How a nanobody's side chains meet a thioredoxin-like active-site loop, swap by swap

The residue to look at first on this target is a cysteine, the leading one in a Cys-Pro-Tyr-Cys stretch. Paired cysteines like these are the classic redox motif of thioredoxin-like proteins. The target is a thioredoxin-like fold domain-containing protein from Bacillota, and the sequence used may be one domain of a longer protein. The binder is a nanobody, a single antibody domain that reaches its target mostly through three loops, CDR1, CDR2 and CDR3. Every structure here was modelled, and whether a swap helped, hurt or did nothing to binding was also decided by computation, not at the bench.

Target sequence: MKKVLMMIQESCPYCRQALRMMDELKEERPEYKAVEVKIVDENREKALADSLDYWYVPTYFVDGVKVHEGVPTMEKVRKVYEKALN
Starting nanobody: QVQLQESGGGLVQTGGSLRLSCKASGRPRRIYAMAWSRQAPGKQREFVASISGYDGSTYYSGSVKGRFTVSRDNAKETVYLQMNDLKPEDSAVYYCAATTSFTSPGLLEDYTYWGRGTQVTVSS

The two are predicted to dock like this:
């Protein structure tokens, strides 16, 4: 089981959309609930955010590898979960 | 740190045109919008135009709408301000700015990176 880091900004509507998609995906496929996603606000953890190679929230890293960045879709968020399970 | 460098200012006659450029350098990560502002002598800095880093949406102050166009290159390192039908009232130092926040386009206090400015002078 790979570890997932999700960078967000509290005021970002795309981050809120991504979080809703995560909830929907976990209802659709319960095994996704086993994936631990650490959610970090880039404005609250500026030093961590500065150390990471990304341009826009929301961004997902799986075992330190960027898997998704920017405007989310259900399929893009599903791929994050699939990458974490495999 | 992000550095912003404006260019393209100068002297132009009323009714003329200029194109300003702003190049972002350093590590321009988490820049959610870039904007142009201006300040004339004895006046407060005012918002001119902005462009979103996400979808390229643009916003303009009422004083320039229809005359000025903000745009961004595909590499997203350079933002432009095309200024047409220039008036003496447009004379000012024009500043490029960038923000790390999702915020209202015209809210200049949320812009944390600022260029040195480029002078635009519109003669009668």
């Amino acid at each position: 089981m790979k570890k997932v880091l999700m960078m967000i900004q509290e005021s970002c509507p795309y981050c809120r959309q991504a979080l809703r998609m995560m909830d929907e995906l976990k209802e659709e496929r319960p095994e996704y609930k086993a994936v631990e996603v650490k959610i970090v606000d880039e404005n609250r953890e500026k030093a961590l955010a500065d150390s990471l190679d990304y341009w826009y929230v929301p961004t997902y890293f799986v075992d330190g590898v960027k898997v998704h960045e920017g405007v989310p879709t259900m399929e893009k968020v599903r791929k994050v979960y699939e990458k974490a399970l495999n | 740190q992000v550095q912003l460098q404006e260019s393209g200012g100068g002297l132009v006659q009323t009714g003329g045109s200029l194109r300003l450029s702003c190049k972002a350098s350093g590590r321009p990560r988490r820049i959610y919008a870039m904007a142009w502002s201006r300040q004339a002598p004895g006046k407060q800095r005012e918002f001119v135009a902005s462009i979103s880093g996400y979808d390229g949406s643009t916003y303009y102050s009422g004083s320039v709408k229809g005359r000025f166009t903000v745009s961004r290159d595909n590499a997203k390192e350079t933002v432009y301000l095309q200024m047409n039908d220039l008036k003496p009232e447009d004379s000012a130092v024009y500043y490029c700015a960038a923000t790390t926040s999702f915020t209202s386009p015209g809210l200049l206090e949320d812009y944390t990176y600022w260029g040195r400015g480029t002078q635009v002078t519109v003669s009668s």

Numbering runs straight along each chain, so the nanobody numbers are not a standard antibody scheme. Watch out for shared numbers too: both chains have a Tyr54, for instance, so I say which side I mean.

In the starting model, the nanobody's CDR3 lay by the cysteine loop, with binder Phe102 against target Cys12 and Tyr14. CDR1 covered a second patch. There, binder Arg30 formed a salt bridge with target Asp50, binder Arg29 lay against target Trp55, and binder Tyr32 touched target Glu42, Tyr56 and Val57. Binder Tyr54, in CDR2, sat between the two areas, against target Tyr14, Tyr56 and Val71. Each mutant below was built on the running best at that point and compared with it.

The first mutant carried P28A in CDR1 and G53T in CDR2. Where both were made, this binder's predicted affinity was preserved, near enough. Binder Pro28 had only a marginal contact with target Trp55, and the alanine had the same. Binder Gly53 grazed target Tyr56, and so did the threonine. Both positions were at the fringe of the interface, which probably explains why so little changed. Neither swap was kept, and the starting design stayed the running best.

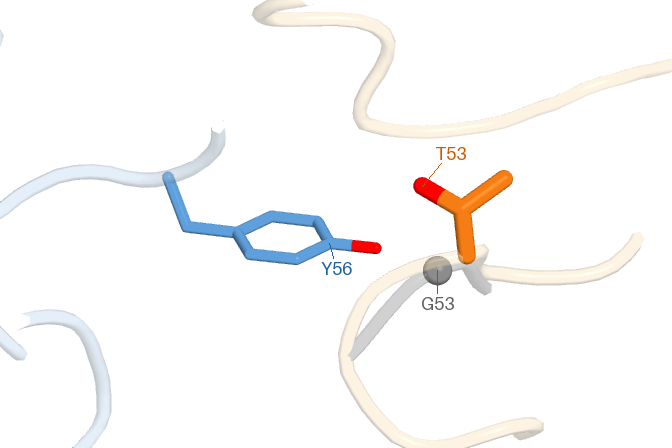
Close-up of G53T, with the old side chain in gray, the new one in orange and target Tyr56 in blue. Dashes in these pictures mark polar contacts in a single prediction; the discussion ignores those that don't recur across predictions.

Next came P28T in CDR1 with D110G in CDR3. Tried together, they made binding to the target rise, per model, by a plain margin. The contacts at the swapped positions don't explain it: Thr28 touched target Trp55 as lightly as the proline had, and residue 110 had no steady contact before or after. What did change was nearby. Binder Arg27 gained a salt bridge with target Asp50, and binder Phe102 now also reached target Ser11. The two swaps were never separated, so the credit can't be divided. Both were carried forward in the new running best.

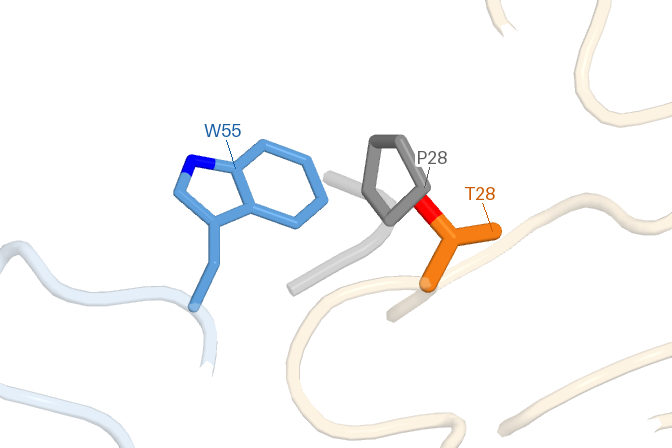
Close-up of P28T, with target Trp55 drawn.

The next mutant paired two CDR1 swaps, R30V and Y32Q. Our calculations indicated that the pair strongly disfavored complex formation with the target. In the running best, binder Arg30 made salt bridges with target Glu42 and Asp50, its side chain hydrogen-bonded to the backbone of Ala49, and it lay against Glu42, Ala49 and Tyr54. Its own backbone also paired with that of target Trp55. Binder Tyr32 hydrogen-bonded to target Glu42 and to the backbone of Val57, and rested on Glu42, Tyr56 and Val57. For the mutant, the model could not settle on a trustworthy complex, so there are no new contacts to compare. Valine has no charge to offer two acidic residues, which is a likely part of the problem, though the share due to Y32Q is unknown. The running best was unchanged.

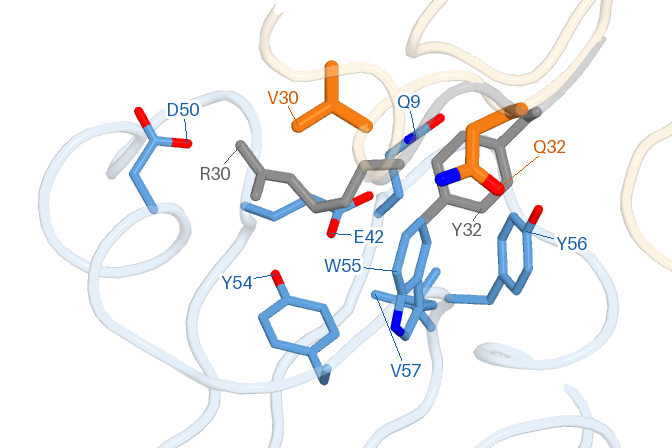
Close-up of R30V and Y32Q, the mutant laid onto the earlier design's pose, with target Gln9, Glu42, Asp50, Tyr54, Trp55, Tyr56 and Val57 drawn.

A four-swap mutant followed: R29H and I31M in CDR1, G53F and D55V in CDR2. The entry for this set lists its predicted effect on binding as unfavorable, and heavily so. Binder Arg29 had been in a salt bridge with target Asp53, hydrogen-bonded to the backbone of Leu52 and resting on Trp55. Binder Ile31 only brushed target Tyr56, Gly53 gave that same tyrosine a hydrogen bond through its backbone, and Asp55 had no steady contact. The mutant's complex could not be placed with any confidence. Histidine is smaller than arginine and carries its charge less reliably, so a weakened tie to Asp53 is a fair guess, but four swaps at once can't be untangled. None was kept.

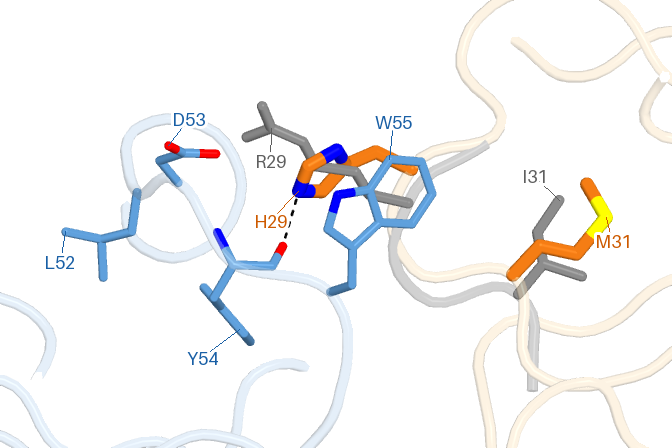
Close-up of R29H and I31M, with target Leu52, Asp53, Tyr54 and Trp55 drawn.

Then a single CDR2 swap, Y54L. On this prediction, it would make binding stronger, by a plain step. The binder's Tyr54 had rested on target Tyr14, Tyr56, Gly70 and Val71, and its side chain had hydrogen-bonded to the backbone of Val57 and Val71. Leucine gave up those hydrogen bonds and the Gly70 contact but stayed against Tyr14, Tyr56 and Val71. A compact greasy side chain seems to suit this mostly nonpolar spot at least as well as a polar ring. The surroundings shifted too: binder Lys76, in the framework, came to rest on target Tyr56, while Arg27 lost its salt bridge with Asp50. Leu54 went into the new running best.

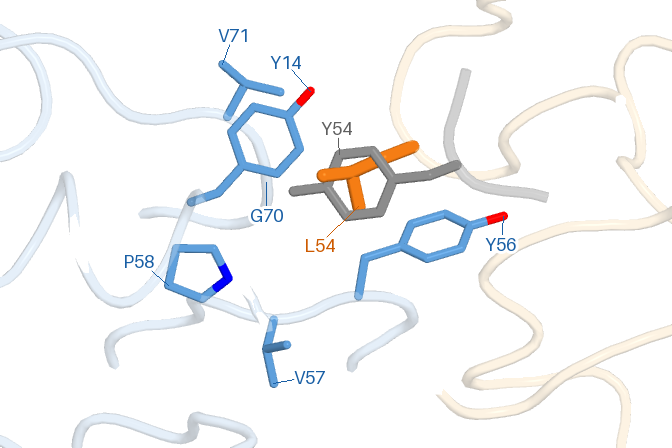
Close-up of Y54L, with target Tyr14, Tyr56, Val57, Pro58, Gly70 and Val71 drawn.

Another group of four came next: R29N and Y32Q in CDR1, T100S and S101G in CDR3. Where these were made, this binder's predicted affinity slipped a long way. Before the swaps, binder Arg29 held its salt bridge with target Asp53, hydrogen-bonded to the backbone of Tyr54 and lay on Trp55. Binder Tyr32 kept its contacts with target Glu42, Tyr56 and Val57. Binder Thr100 used its backbone to hydrogen-bond with target Gln9, and Ser101 made slight contact with Gln9 and Ser11. No dependable pose came back for the mutant. Asparagine is short and uncharged, so it could not have kept the salt bridge, and that may have contributed. The running best stayed put.

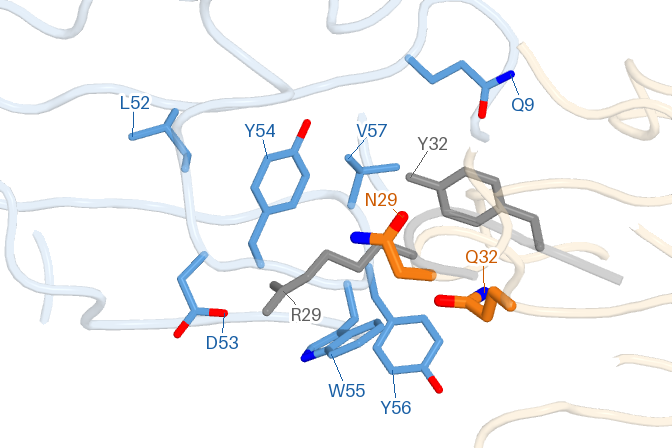
Close-up of Y32Q and R29N, with target Gln9, Leu52, Asp53, Tyr54, Trp55, Tyr56 and Val57 drawn.

Attention moved to the tip of CDR3 with S101Y and F102P. Tried as a pair, they made binding to the target drop, per model, and by a lot. Binder Phe102 was the main CDR3 contact, lying against target Gln9, Ser11, Cys12, Pro13, Tyr14 and Val57, with a backbone hydrogen bond to Ser11. Ser101 beside it did little. The mutant gave no pose worth reading. Proline has no aromatic ring to cover that surface, which probably hurt, although the bulky Tyr101 can't be cleared of blame. Neither was carried forward.

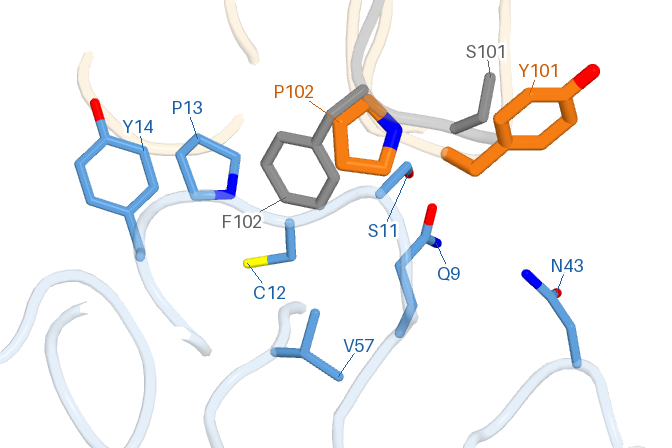
Close-up of F102P and S101Y, the mutant laid onto the earlier design's pose, with target Gln9, Ser11, Cys12, Pro13, Tyr14, Asn43 and Val57 drawn.

The following mutant combined D55R in CDR2 with S101F in CDR3. Our calculations indicated that the two together strongly disfavored complex formation with the target. By this stage binder Asp55 was hydrogen-bonded to target Tyr14, while Ser101 still only skimmed Gln9 and Ser11. The modelled complex was too uncertain to show what replaced those contacts. Arginine reverses the charge at 55 and is much larger than aspartate, so losing the Tyr14 contact is plausible, but the phenylalanine could equally be at fault. The running best did not change.

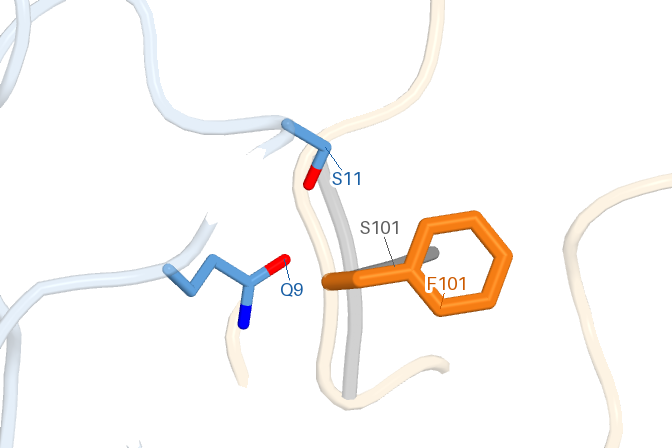
Close-up of S101F, the mutant laid onto the earlier design's pose, with target Gln9 and Ser11 drawn.

A broader mutant touched all three loops: R30K in CDR1, L54M in CDR2, and S101T and F102L in CDR3. The entry for it lists the predicted effect on binding as unfavorable, again by a large margin. It altered the salt-bridging Arg30, the Leu54 that rested on target Tyr14, Tyr56 and Val71, the lightly placed Ser101 and the well-covered Phe102. With no reliable pose and four changes, this result alone can't say which one mattered. All four were dropped.

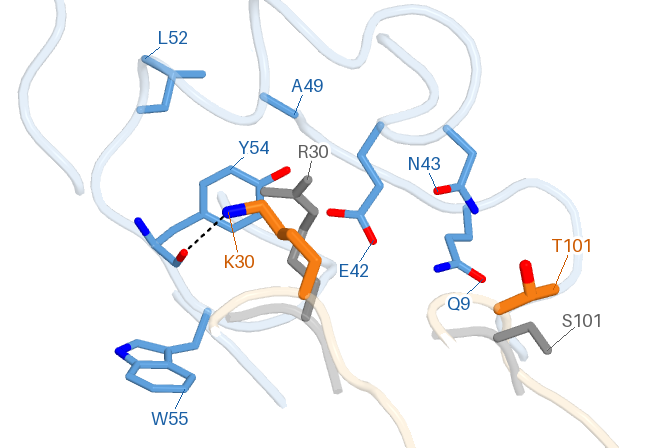
Close-up of R30K and S101T, with target Gln9, Glu42, Asn43, Ala49, Leu52, Tyr54 and Trp55 drawn.

R30K was then made by itself. On this prediction, it would make binding much weaker. This is the useful comparison, because lysine keeps the positive charge that target Glu42 and Asp50 should like, and the model still lost its confident complex. Charge alone therefore seems not to be enough. Arginine's broader head group can make more hydrogen bonds, and here it had served two acids and the Ala49 backbone together. The result also shows that R30K could have sunk the previous mutant unaided, which leaves its three companions unjudged. Arg30 stayed.

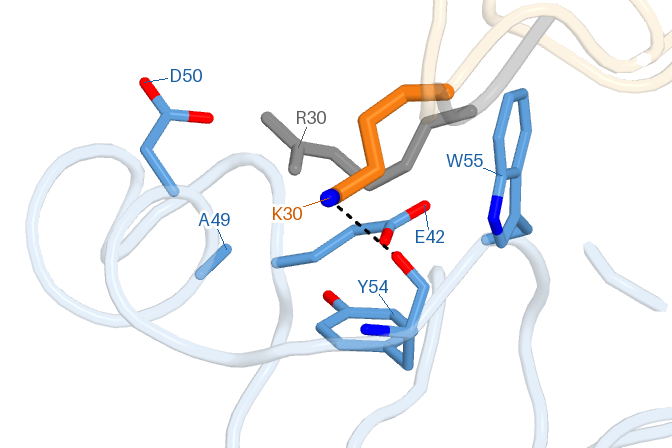
Close-up of R30K, with target Glu42, Ala49, Asp50, Tyr54 and Trp55 drawn.

Back in CDR3, the next mutant was S101Q with F102M. Where both were made, this binder's predicted affinity slipped, plainly but not drastically. This time there was a pose to read. Gln101 picked up a hydrogen bond to target Asn43, which the serine had lacked. Met102 kept only Cys12 from the phenylalanine's wide set of side-chain contacts, and its backbone hydrogen bond went to Gln9 instead of Ser11. Binder Arg30 also lost its contact against Glu42. The likely reading is that methionine, without a ring, covered less of the cysteine loop than the new hydrogen bond could repay. The running best kept Ser101 and Phe102.

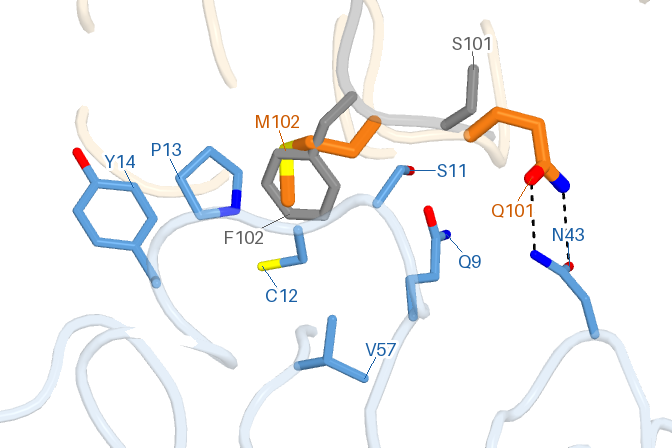
Close-up of F102M and S101Q, with target Gln9, Ser11, Cys12, Pro13, Tyr14, Asn43 and Val57 drawn.

R30W, in CDR1, was another single swap. Tried alone, it made binding to the target drop sharply, per model. The arginine's salt bridges to target Glu42 and Asp50 and its hydrogen bond to the Ala49 backbone were at stake, and no confident arrangement replaced them. Tryptophan is large and aromatic but uncharged, so it presumably left both acids unanswered. Arg30 remained.

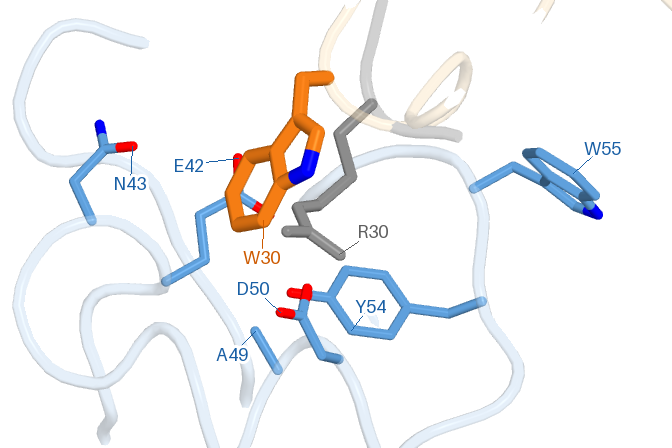
Close-up of R30W, with target Glu42, Asn43, Ala49, Asp50, Tyr54 and Trp55 drawn.

Its neighbor was then tested alone with R29Y. Our calculations indicated that this swap strongly disfavored complex formation with the target. Binder Arg29 had combined a salt bridge to target Asp53, a hydrogen bond to the Tyr54 backbone and contact with Trp55. A tyrosine might have been expected to get along with the tryptophan, yet the model found no settled complex. The missing positive charge opposite Asp53 is the simplest explanation. Arg29 was kept.

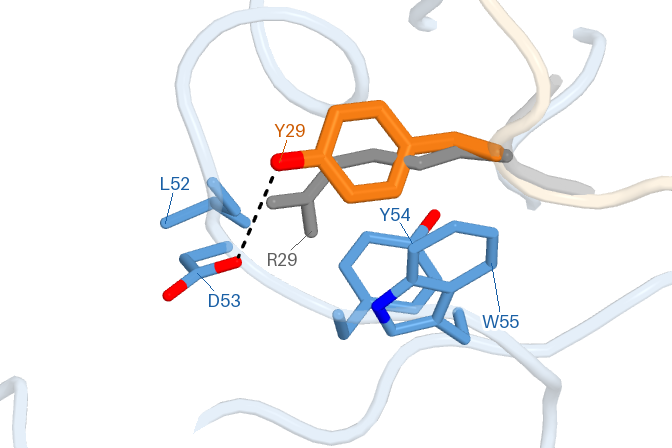
Close-up of R29Y, with target Leu52, Asp53, Tyr54 and Trp55 drawn.

R30D came next, also alone. The entry for it lists the predicted effect on binding as unfavorable, with a large loss. The swap put a negative charge where the arginine had been bridging target Glu42 and Asp50. Like charges repel, so it is no great surprise on paper that a trustworthy pose was not recovered. The running best was untouched.

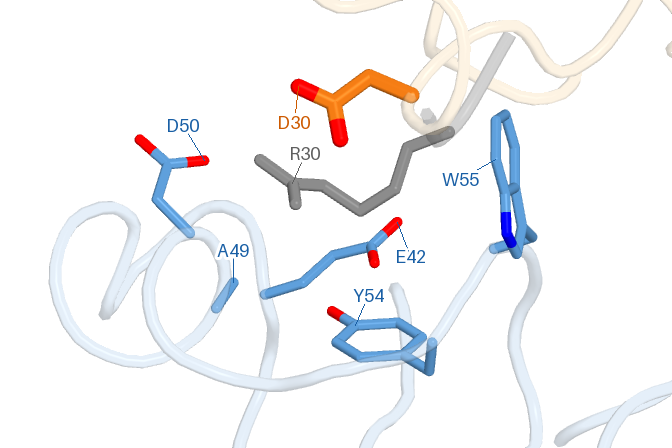
Close-up of R30D, the mutant laid onto the earlier design's pose, with target Glu42, Ala49, Asp50, Tyr54 and Trp55 drawn.

Four swaps then arrived together: A33L in CDR1, S52N in CDR2, and S101N and T112D in CDR3. On this prediction, the set would make binding stronger, by a plain margin. Only residue 101 touched the target. Asn101 formed a hydrogen bond with target Asn43, where the serine had merely skimmed Gln9 and Ser11; a polar, slightly longer side chain fits that change. Residues 33, 52 and 112 had no steady contact before or after, so their part can't be read from the interface. Elsewhere it was a trade. Binder Asp55 settled against target Tyr14, and the Phe102 backbone hydrogen bond moved from Ser11 to Gln9, while Gly53 lost its backbone hydrogen bond to Tyr56 and Leu54 its contact with Val71. All four swaps joined the running best, with no way to rank them.

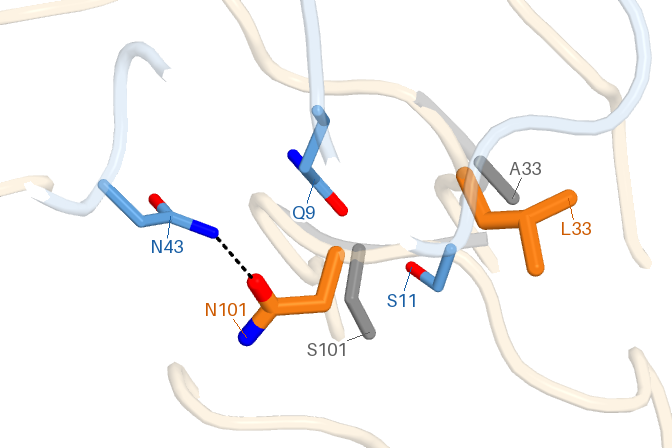
Close-up of S101N and A33L, with target Gln9, Ser11 and Asn43 drawn.

On that new background, one mutant combined R30H, I31M and Y32W in CDR1 with D55T in CDR2. Where these were made, this binder's predicted affinity slipped severely. The set disturbed Arg30 and its acidic partners, Tyr32 with its hydrogen bonds to target Glu42 and the Val57 backbone, and Asp55 with its hold on Tyr14. Ile31 had mattered little by contact. The complex again could not be modelled with confidence. Histidine is a poor stand-in for arginine's size and steady charge, which may be enough to explain it, but the other swaps were never tested apart. None was kept.

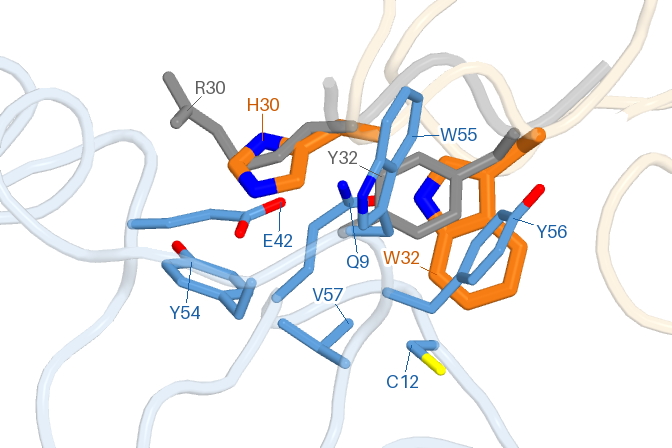
Close-up of R30H and Y32W, with target Gln9, Cys12, Glu42, Tyr54, Trp55, Tyr56 and Val57 drawn.

The last mutant was R30Y with I31L, both in CDR1. Tried together, they made binding to the target drop, per model, by a large amount. Binder Ile31 only grazed target Tyr56, whereas Arg30 held target Glu42, Asp50 and the Ala49 backbone. No usable pose emerged. Tyrosine carries no positive charge for the two acids, so the loss at 30 is the likelier cause, though I31L was not checked separately. The running best stood.

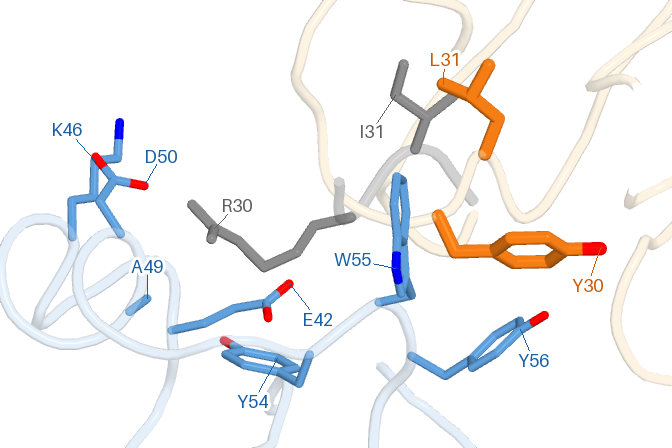
Close-up of R30Y and I31L, with target Glu42, Lys46, Ala49, Asp50, Tyr54, Trp55 and Tyr56 drawn.

The overall best was therefore the design carrying P28T, A33L, S52N, Y54L, S101N, D110G and T112D. It was predicted to bind far better than the starting nanobody, with moderate confidence in the modelled interface.

Final nanobody: QVQLQESGGGLVQTGGSLRLSCKASGRTRRIYLMAWSRQAPGKQREFVASINGLDGSTYYSGSVKGRFTVSRDNAKETVYLQMNDLKPEDSAVYYCAATTNFTSPGLLEGYDYWGRGTQVTVSS

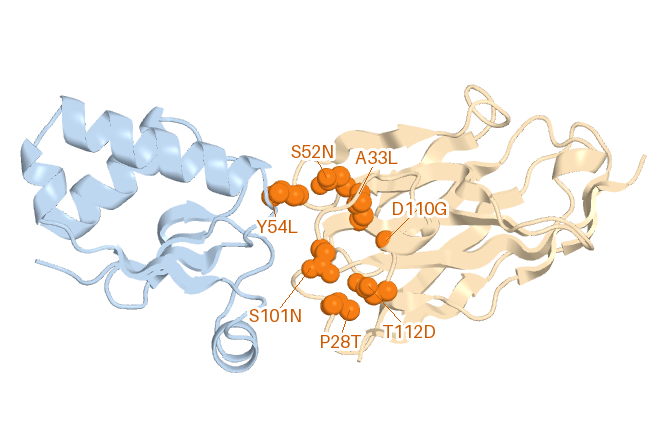
The whole final complex, with the target in pale blue, the binder in pale orange and the side chains that differ from the start as orange spheres.

So what does this target want from a binder? The predictions favor an arginine at binder position 30 above all, facing target Glu42 and Asp50. Lysine, tryptophan and aspartate each failed there alone, so neither charge nor bulk by itself was enough. They also favor arginine at 29, which pairs with target Asp53 and lies on Trp55; tyrosine failed there alone, and histidine and asparagine failed in company. Tyr32 looks worth keeping for Glu42, Tyr56 and Val57, but its replacements were only ever tried alongside other damaging or untested swaps.

Around the cysteine loop, the predictions favor a broad aromatic at 102, with the caution that proline, leucine and methionine were never tried there alone. Position 101 seems to suit a modest polar side chain that can reach target Asn43, such as asparagine, though it too was always changed in company. At 54, leucine beat tyrosine in a clean comparison, which points to a compact greasy side chain against target Tyr14 and Tyr56. Asp55 is probably best left as it is, given its hydrogen bond to Tyr14. The things to avoid are losing or reversing the positive charge in CDR1 and giving up the ring at 102. The gains that came with swaps away from the interface are real in the model but unexplained by contacts, so I would treat them as leads to test one at a time.